# Designing a minibinder for Phi PVL-like protein

The target is Phi PVL-like protein: MYSKESIVNMIGTHKMKCNVLADVIPEYDSNSIAQYGIQATLPKPQGENSSKVEDVVVRLERANKRYAQMLKEVEFINQSQQKLGHVDFCFLELLKKGYNRDAIIKKMPNSKLNRNNFLARRDELAEKIYLLQ

The starting minibinder is: MSEREKKIKEFLEKFKKASSEERAKILQGILDKVKEIKEKGDKGDIPTSEEAKRKLNFYGLILVEINELTPEHKELFDKISEVSDEN

Structure prediction before any mutation:
Amino acid sequence: MYSKESIVNMIGTHKMKCNVLADVIPEYDSNSIAQYGIQATLPKPQGENSSKVEDVVVRLERANKRYAQMLKEVEFINQSQQKLGHVDFCFLELLKKGYNRDAIIKKMPNSKLNRNNFLARRDELAEKIYLLQ
Amino acid sequence: MSEREKKIKEFLEKFKKASSEERAKILQGILDKVKEIKEKGDKGDIPTSEEAKRKLNFYGLILVEINELTPEHKELFDKISEVSDEN
Repeated sequence: MYSKESIVNMIGTHKMKCNVLADVIPEYDSNSIAQYGIQATLPKPQGENSSKVEDVVVRLERANKRYAQMLKEVEFINQSQQKLGHVDFCFLELLKKGYNRDAIIKKMPNSKLNRNNFLARRDELAEKIYLLQ
Repeated sequence: MSEREKKIKEFLEKFKKASSEERAKILQGILDKVKEIKEKGDKGDIPTSEEAKRKLNFYGLILVEINELTPEHKELFDKISEVSDEN
């Protein structure tokens, strides 16, 4: 179970982790990992009773426990995103892509985001994700 | 590339090539679809099904991507956002 502070960090490092994972898992590209996670991009060779993500995690744990943890964190954010309302879904999508505050405000003019409330709204998003656990 | 990302890129290519009048028709079509989703999910309700939620998420991402491309249709953008956010 991740803390709210960990979730804030996981949102901010999501793009970096996807880039790292794309370099160590040759079947994936960073954009697909960032958008849909590994389940949407995995080729089909896994056994009937195992998930695609679990199989990749096991391979990474054999190679490097840090990469396995990065994958778990990326998948947690992606799966949590699917449970959000549509405004929060879009807000998280832009955060995952690494857009800065001013860019996100311009892209979502009707979200009531502004320079003064941006960090609070990001923290509220992390709280919502925390409560989905 | 994900299915959603492919659809968004295809939409963006068509939208960028569209005339101002064609863009207005596209935005009106989105507004009509969002209204339909809201009416089926009861008045003021957020999506009542997984498919409705997925469609609203898709339209939200579309608006995020085209917001800066067509400032002359701000009124339609505002209407779509308002209907999407209705309780």

Nothing here comes from the bench: all structures and effects on binding are computed predictions.

## 1. What does R4Y+E5L+V64G do?

In the binder's first helix, Arg4 hydrogen-bonds to target Tyr36, rests against Phe89 and forms a salt bridge with Glu93, while Glu5 only grazes the target. Binder Val64, in helix 3, contacts target Leu94 and Lys107.

The mutant ranks far worse than the starting design and has no reliable bound arrangement. Losing the salt bridge or putting a flexible glycine in a helix could each be responsible.

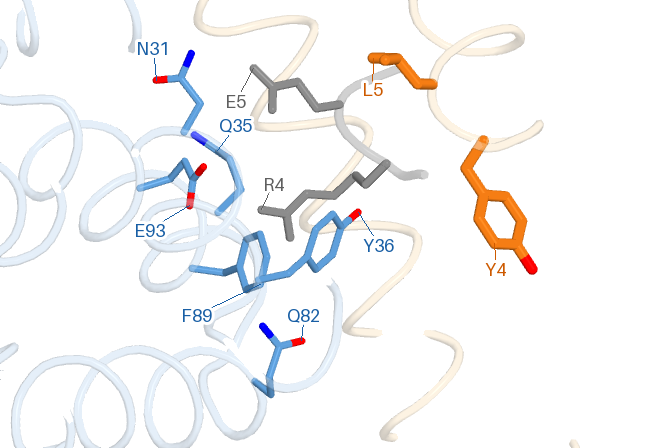
R4Y and E5L overlaid on the earlier pose near target Tyr36, Phe89 and Glu93, with old side chains gray, new ones orange and target residues blue. Only one of the repeated predictions is pictured each time, with dashes for its possible hydrogen bonds; only those that persist from model to model count as bonds in the text.

## 2. How does S84V fare?

Binder Ser84, in helix 4, lies against target His86. With valine there, the modelled interface deteriorates sharply, and the binder's placement becomes uncertain. A side chain that branches so near the backbone may be too bulky for this spot.

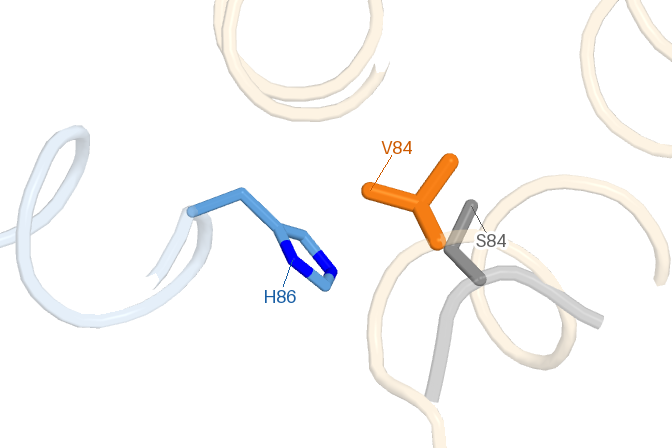
S84V overlaid on the earlier pose beside target His86.

## 3. What happens with N57L?

Binder Asn57 extends from helix 3 to the rings of target His86 and Phe89. Leucine is predicted to weaken binding greatly, leaving no dependable model of the complex. Despite its aromatic neighbours, the position may need a side chain that can hydrogen-bond.

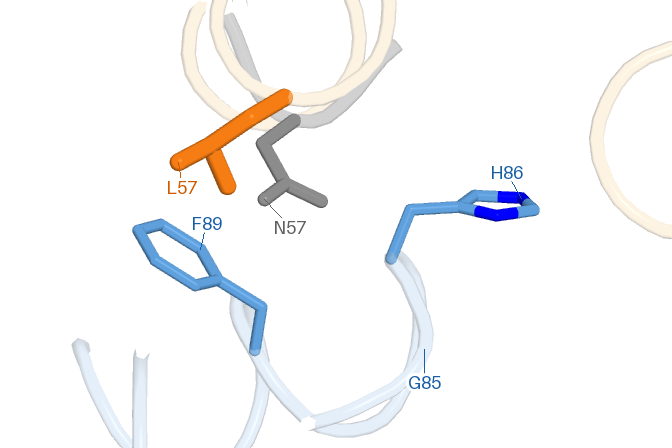
N57L overlaid on the earlier pose near target Gly85, His86 and Phe89.

## 4. Where does S2K+A52F+N57F rank?

Ser2, in the binder's opening loop, touches target Tyr36. In helix 3, Ala52 has no lasting contact and Asn57 meets target His86 and Phe89.

This mutant ranks far lower, with no clear docking position. Two new rings may crowd the helix face, though their effects cannot be separated from that of the lysine.

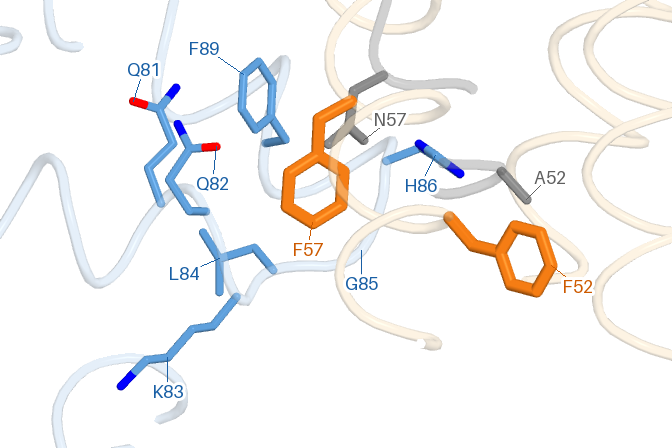
N57F and A52F with target Gln81 through His86 and Phe89.

## 5. What is the effect of N67M?

Binder Asn67, in helix 3, hydrogen-bonds to the backbone of target Lys106 and leans on Pro109. Predicted binding is greatly reduced, and the new contacts cannot be read reliably. Methionine may be too long for a site so close to the target's main chain.

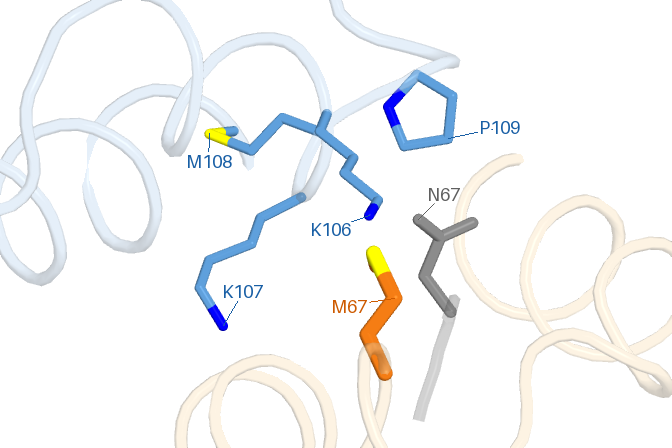
N67M beside target Lys106, Lys107, Met108 and Pro109.

## 6. What does S2F do?

Binder Ser2, which sits against target Tyr36, becomes a large aromatic residue. Predicted binding is essentially unchanged, so the starting design remains the current lead.

Phe2 just brushes target Asp29, and binder Val64 picks up a contact with target Cys90. The chain's end is probably free enough to accommodate a ring without benefiting from it.

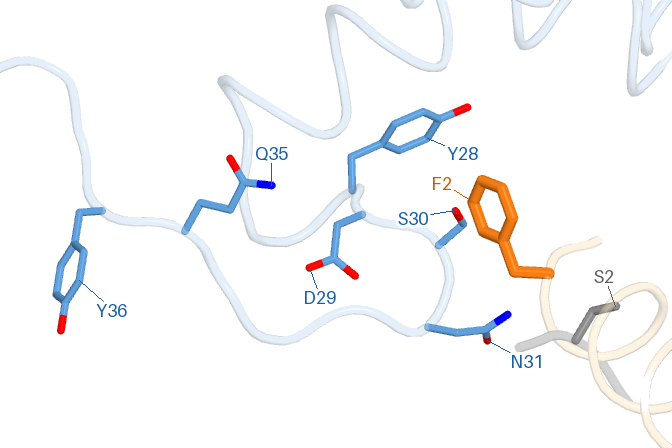
S2F near target Asp29, Gln35 and Tyr36.

## 7. How does S84A compare?

This substitution removes the hydroxyl from binder Ser84, next to target His86. The mutant ranks about level with the current lead and is not kept.

Ala84 still touches target His86, although binder Leu56 loses its contact with that ring and binder Glu65 its salt bridge to target Lys97. Alongside S84V, this suggests that small size matters more here than the hydroxyl.

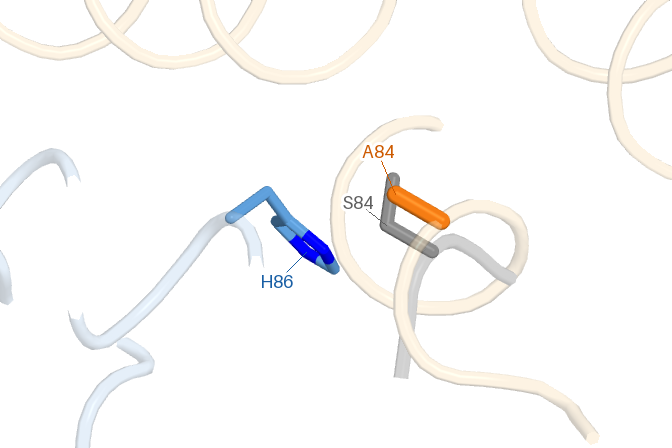
S84A next to target His86.

## 8. What comes of M1R?

Met1, at the binder's tip, makes only glancing contact with target Asp29 and Ser32. The arginine mutant ranks worse, and its position on the target is uncertain. Such slight original contacts do not explain the drop.

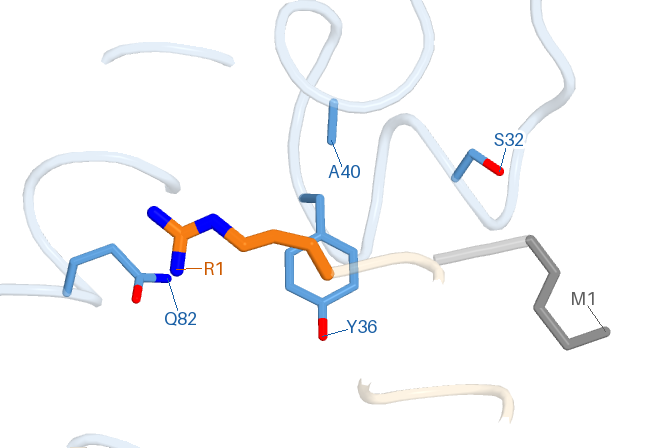
M1R overlaid on the earlier pose near target Ser32, Tyr36 and Gln82.

## 9. How does N57A+V64D+D85L fare?

Binder Asn57 touches target His86 and Phe89, and binder Val64 touches target Leu94 and Lys107. Asp85, in the binder's fourth helix, hydrogen-bonds to target His86.

The modelled interface deteriorates severely, with no trustworthy arrangement left. Leucine cannot make that hydrogen bond and aspartate puts a charge beside target Leu94, but any of the three substitutions could contribute.

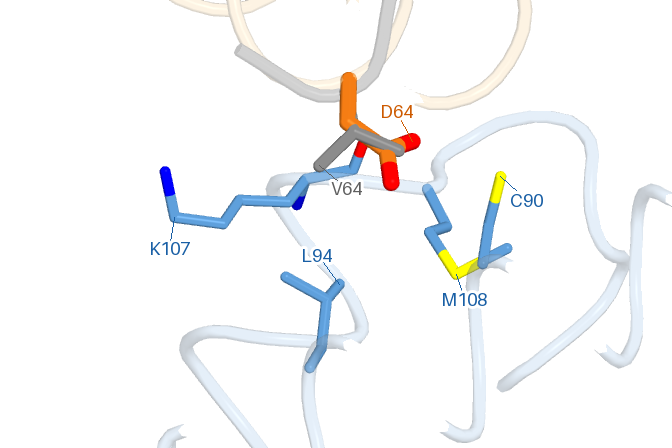
V64D overlaid on the earlier pose among target Cys90, Leu94 and Lys107.

## 10. What happens with K53Q+S81T?

From helix 3, binder Lys53 hydrogen-bonds to the backbone of target Lys83 and Leu84. From helix 4, Ser81 touches and hydrogen-bonds to target Asn110.

The pair is predicted to weaken binding and yields no well-defined complex. Glutamine, shorter than lysine and uncharged, may hold the backbone less well, though neither substitution is tested alone.

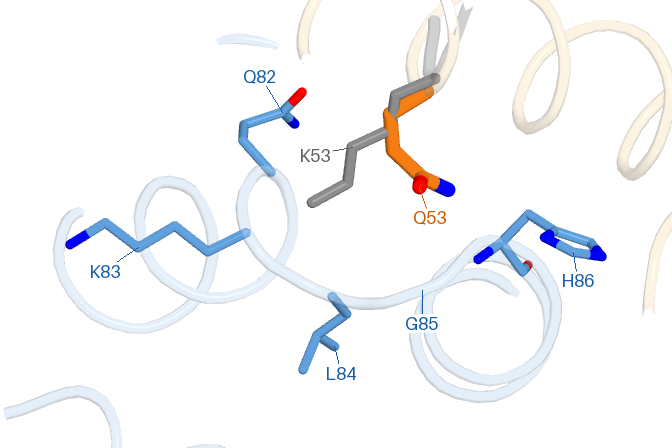
K53Q beside target Gln82 through His86.

## 11. Where does M1R+K53D+N57M rank?

Binder Met1 skims target Asp29 and Ser32, binder Lys53 bonds to the target backbone at Lys83 and Leu84, and binder Asn57 meets target His86 and Phe89.

The mutant ranks far worse and cannot be placed reliably. M1R is already unfavourable alone, and neither aspartate nor methionine offers a side-chain hydrogen-bond donor, which may add to the cost.

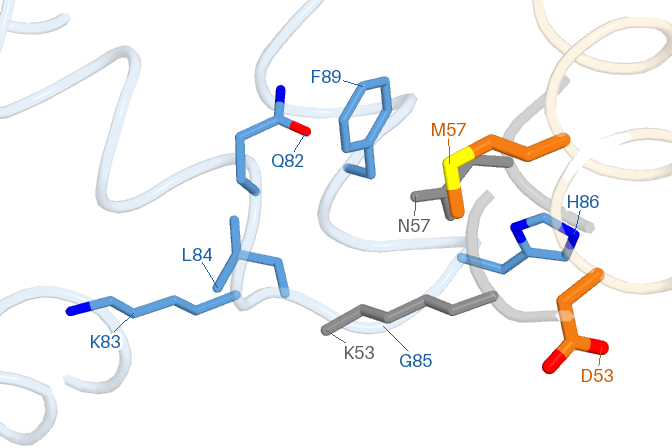
N57M and K53D near target Lys83, Leu84, His86 and Phe89.

## 12. What is the effect of N57H+D85N?

Both binder positions face target His86: Asn57 rests against it and Phe89, while Asp85 hydrogen-bonds to it. Predicted binding is greatly improved, and this mutant becomes the current lead.

His57 keeps both ring contacts, reaches target Gln82 and hydrogen-bonds to the backbone of target Leu84. Asn85 preserves the bond to His86. Elsewhere, binder Val64 gains target Cys90, while binder Arg4 loosens from target Phe89 and binder Glu65 loses its salt bridge to target Lys97. Histidine's combination of a flat ring and polar nitrogens plausibly suits the site, but D85N may share the credit.

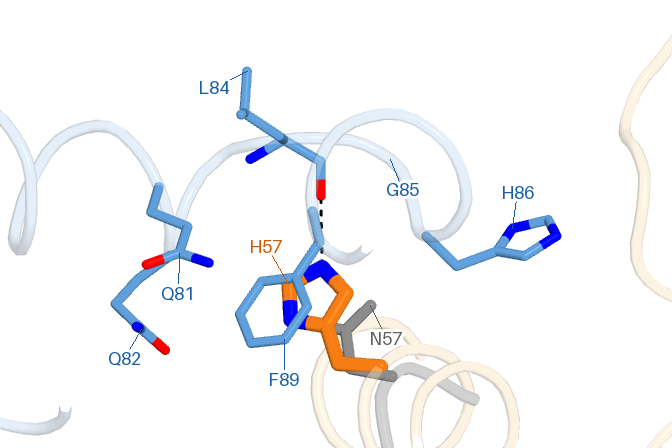
N57H among target Gln82, Leu84, His86 and Phe89.

## 13. What does R4M+E5D do?

In the current lead, binder Arg4 and Glu5 only graze target Phe89 and Gln35, respectively. The mutant ranks far lower, without a convincing bound position. Those faint contacts do not account for it, although losing arginine's positive charge may matter.

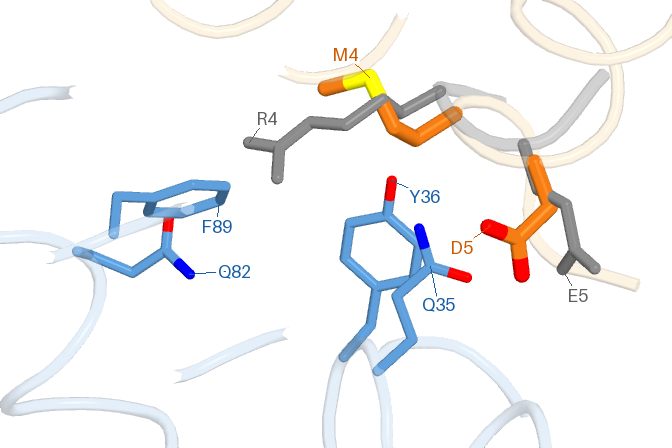
R4M and E5D overlaid on the earlier pose near target Gln35, Tyr36 and Phe89.

## 14. How does R4F+N67H+F77T compare?

Binder Arg4 lightly touches target Phe89, and Phe77, in helix 4, brushes target Asn110. Binder Asn67 bonds to the backbone of target Lys106 and contacts Pro109.

Together the substitutions are predicted to weaken binding sharply, and the complex is poorly defined. Removing Arg4 and enlarging residue 67 both echo earlier losses, but no single cause can be assigned.

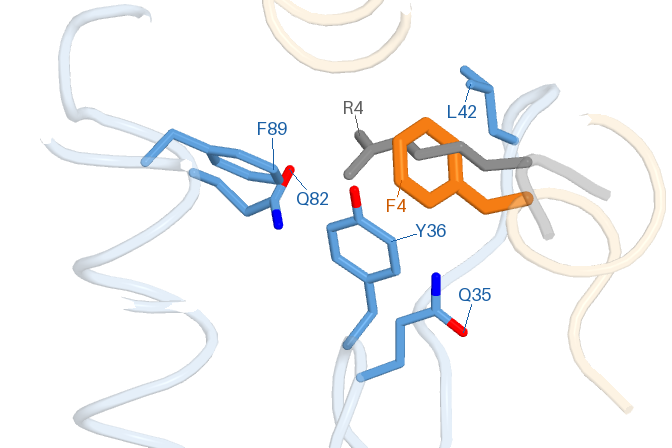
R4F near target Gln35, Tyr36, Leu42 and Phe89.

## 15. What comes of V64A?

Binder Val64 now nestles against target Cys90, Leu94 and Lys107. When it is trimmed to alanine, the modelled interface deteriorates greatly and no reliable placement emerges. In this sequence, valine's nonpolar contacts appear to be important.

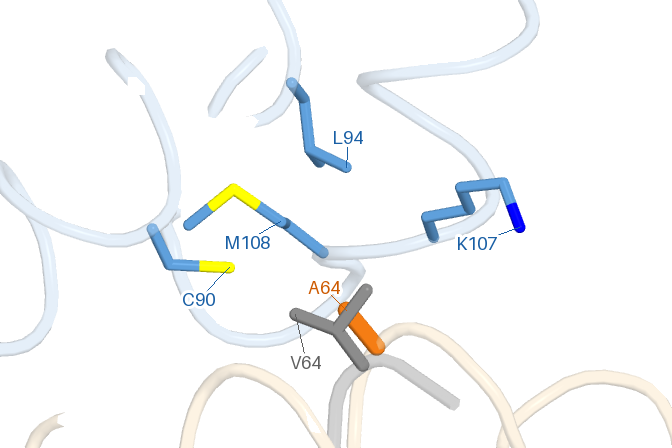
V64A with target Cys90, Leu94, Lys107 and Met108.

## 16. What happens with E5D alone?

Binder Glu5 makes only a faint contact with target Gln35, and aspartate carries the same charge on a shorter side chain. The mutant ranks better and becomes the current lead.

Asp5 sits near the like charge of target Glu93, which hardly explains a gain. Binder Asn67 shifts its hydrogen bond from the backbone of target Lys106 to that of Lys107, so the binder may settle slightly differently. The result also implicates R4M in the loss seen with mutant 13.

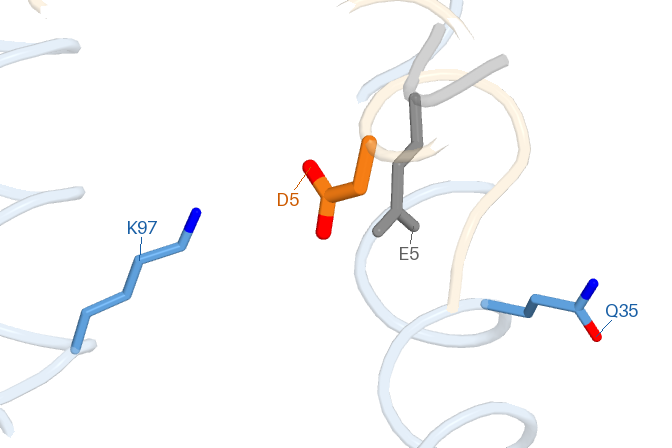
E5D near target Gln35 and Lys97.

## 17. How does V64A+N67A+S81T fare?

Binder Val64 contacts target Cys90, Leu94 and Lys107. Binder Asn67 bonds to the backbone of target Lys107 and touches Pro109, while binder Ser81 hydrogen-bonds to target Asn110.

The modelled interface improves greatly, and all three substitutions join the current lead. Ala64 and Ala67 both lie against target Lys107, Ala67 also meets Pro109, and Thr81 keeps the bond to Asn110. Binder Asp5 and Glu65 gain salt bridges to target Lys97 and Lys107, respectively, and the backbone of binder Met1 bonds to target Asp29. Binder Glu68 loses its salt bridge to target Lys106.

Two small side chains may let helix 3 sit more snugly. Since V64A alone ranks far worse in an earlier background, its effect seems to depend on the surrounding sequence.

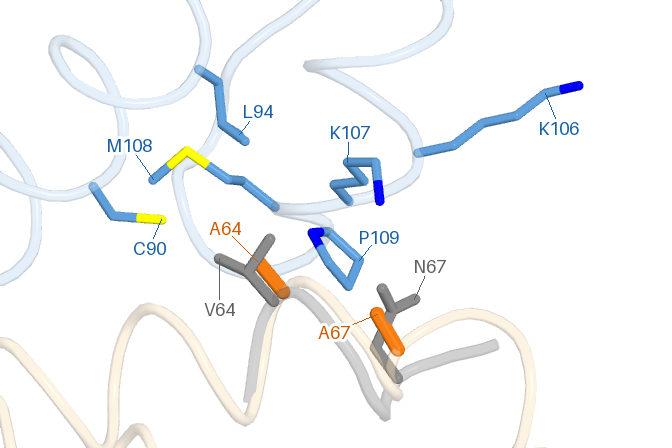
V64A and N67A near target Leu94, Lys106, Lys107 and Pro109.

## 18. Where does L61R+E68H rank?

In helix 3, binder Leu61 fits against target Phe89, Cys90 and Glu93, and binder Glu68 touches target Lys106. The mutant ranks far lower, with no dependable complex. Burying arginine in a largely nonpolar patch is a likely cost, even with Glu93 nearby, though E68H may contribute.

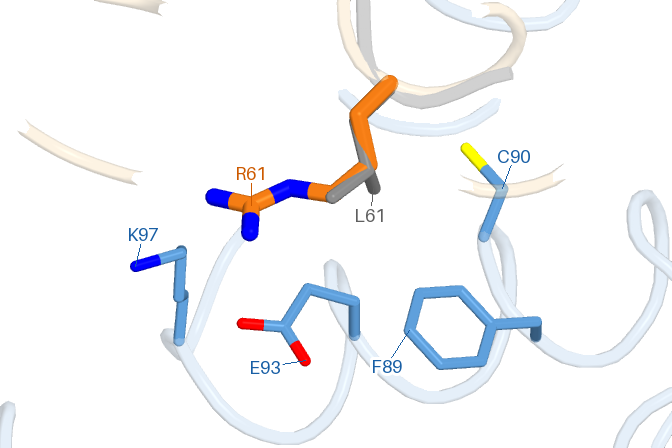
L61R overlaid on the earlier pose among target Phe89, Cys90, Glu93 and Lys97.

## 19. What does H57L+E65D+E68G do?

Binder His57 contacts target Gln82, His86 and Phe89 and bonds to the Leu84 backbone. Binder Glu65 pairs with target Lys107, and binder Glu68 rests on target Lys106.

Predicted binding is sharply reduced, and the binder's position is unresolved. Leucine cannot make histidine's hydrogen bond, aspartate may fall short of the lysine, and glycine may loosen the helix; their shares are unknown.

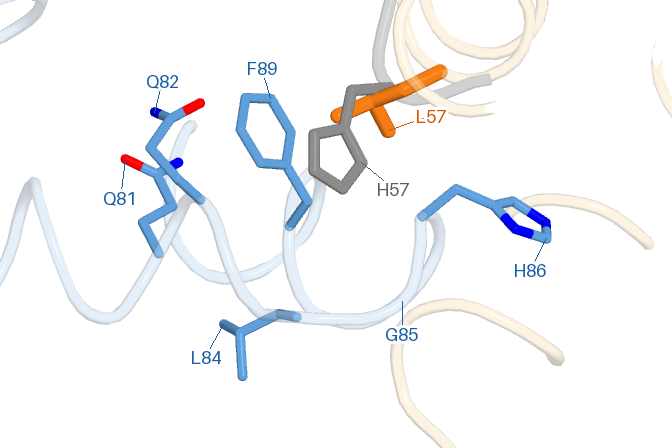
H57L overlaid on the earlier pose near target Gln82, Leu84, His86 and Phe89.

## What this target wants from a binder

The best design carries E5D+N57H+V64A+N67A+S81T+D85N, ranks far higher than the start and has a confidently predicted interface.

Its sequence is: MSERDKKIKEFLEKFKKASSEERAKILQGILDKVKEIKEKGDKGDIPTSEEAKRKLHFYGLILAEIAELTPEHKELFDKITEVSNEN

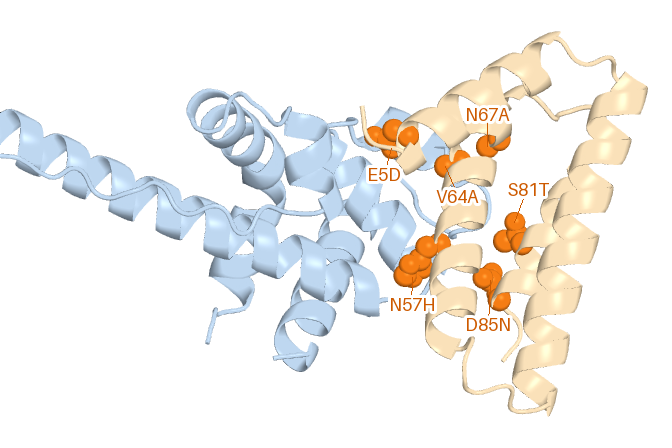
The final complex, with the target pale blue, the binder pale orange and side chains that differ from the start as orange spheres.

The predictions favour an interface built on binder helices 3 and 4 around target His86 and Phe89. Position 57 does best as histidine, a ring that can also hydrogen-bond, in company with Asn85. Nonpolar Leu56 and Leu61 supply packing, Lys53 donates a hydrogen bond to the target backbone, and position 84 suits a small serine or alanine.

Near target Lys107 and Pro109, the models favour alanines at binder positions 64 and 67 as a set with Thr81, which joins Asp78 in bonding to target Asn110. Complementary charges complete the interface: binder Arg4, Asp5 and Glu65 pair with target Glu93, Lys97 and Lys107, respectively.

The predictions argue against leucine at binder position 57, valine at 84, methionine at 67, arginine at 1 and shrinking Val64 on its own. Every mutant that replaces Arg4, Lys53 or Leu61 also ranks lower, although each carries other substitutions too.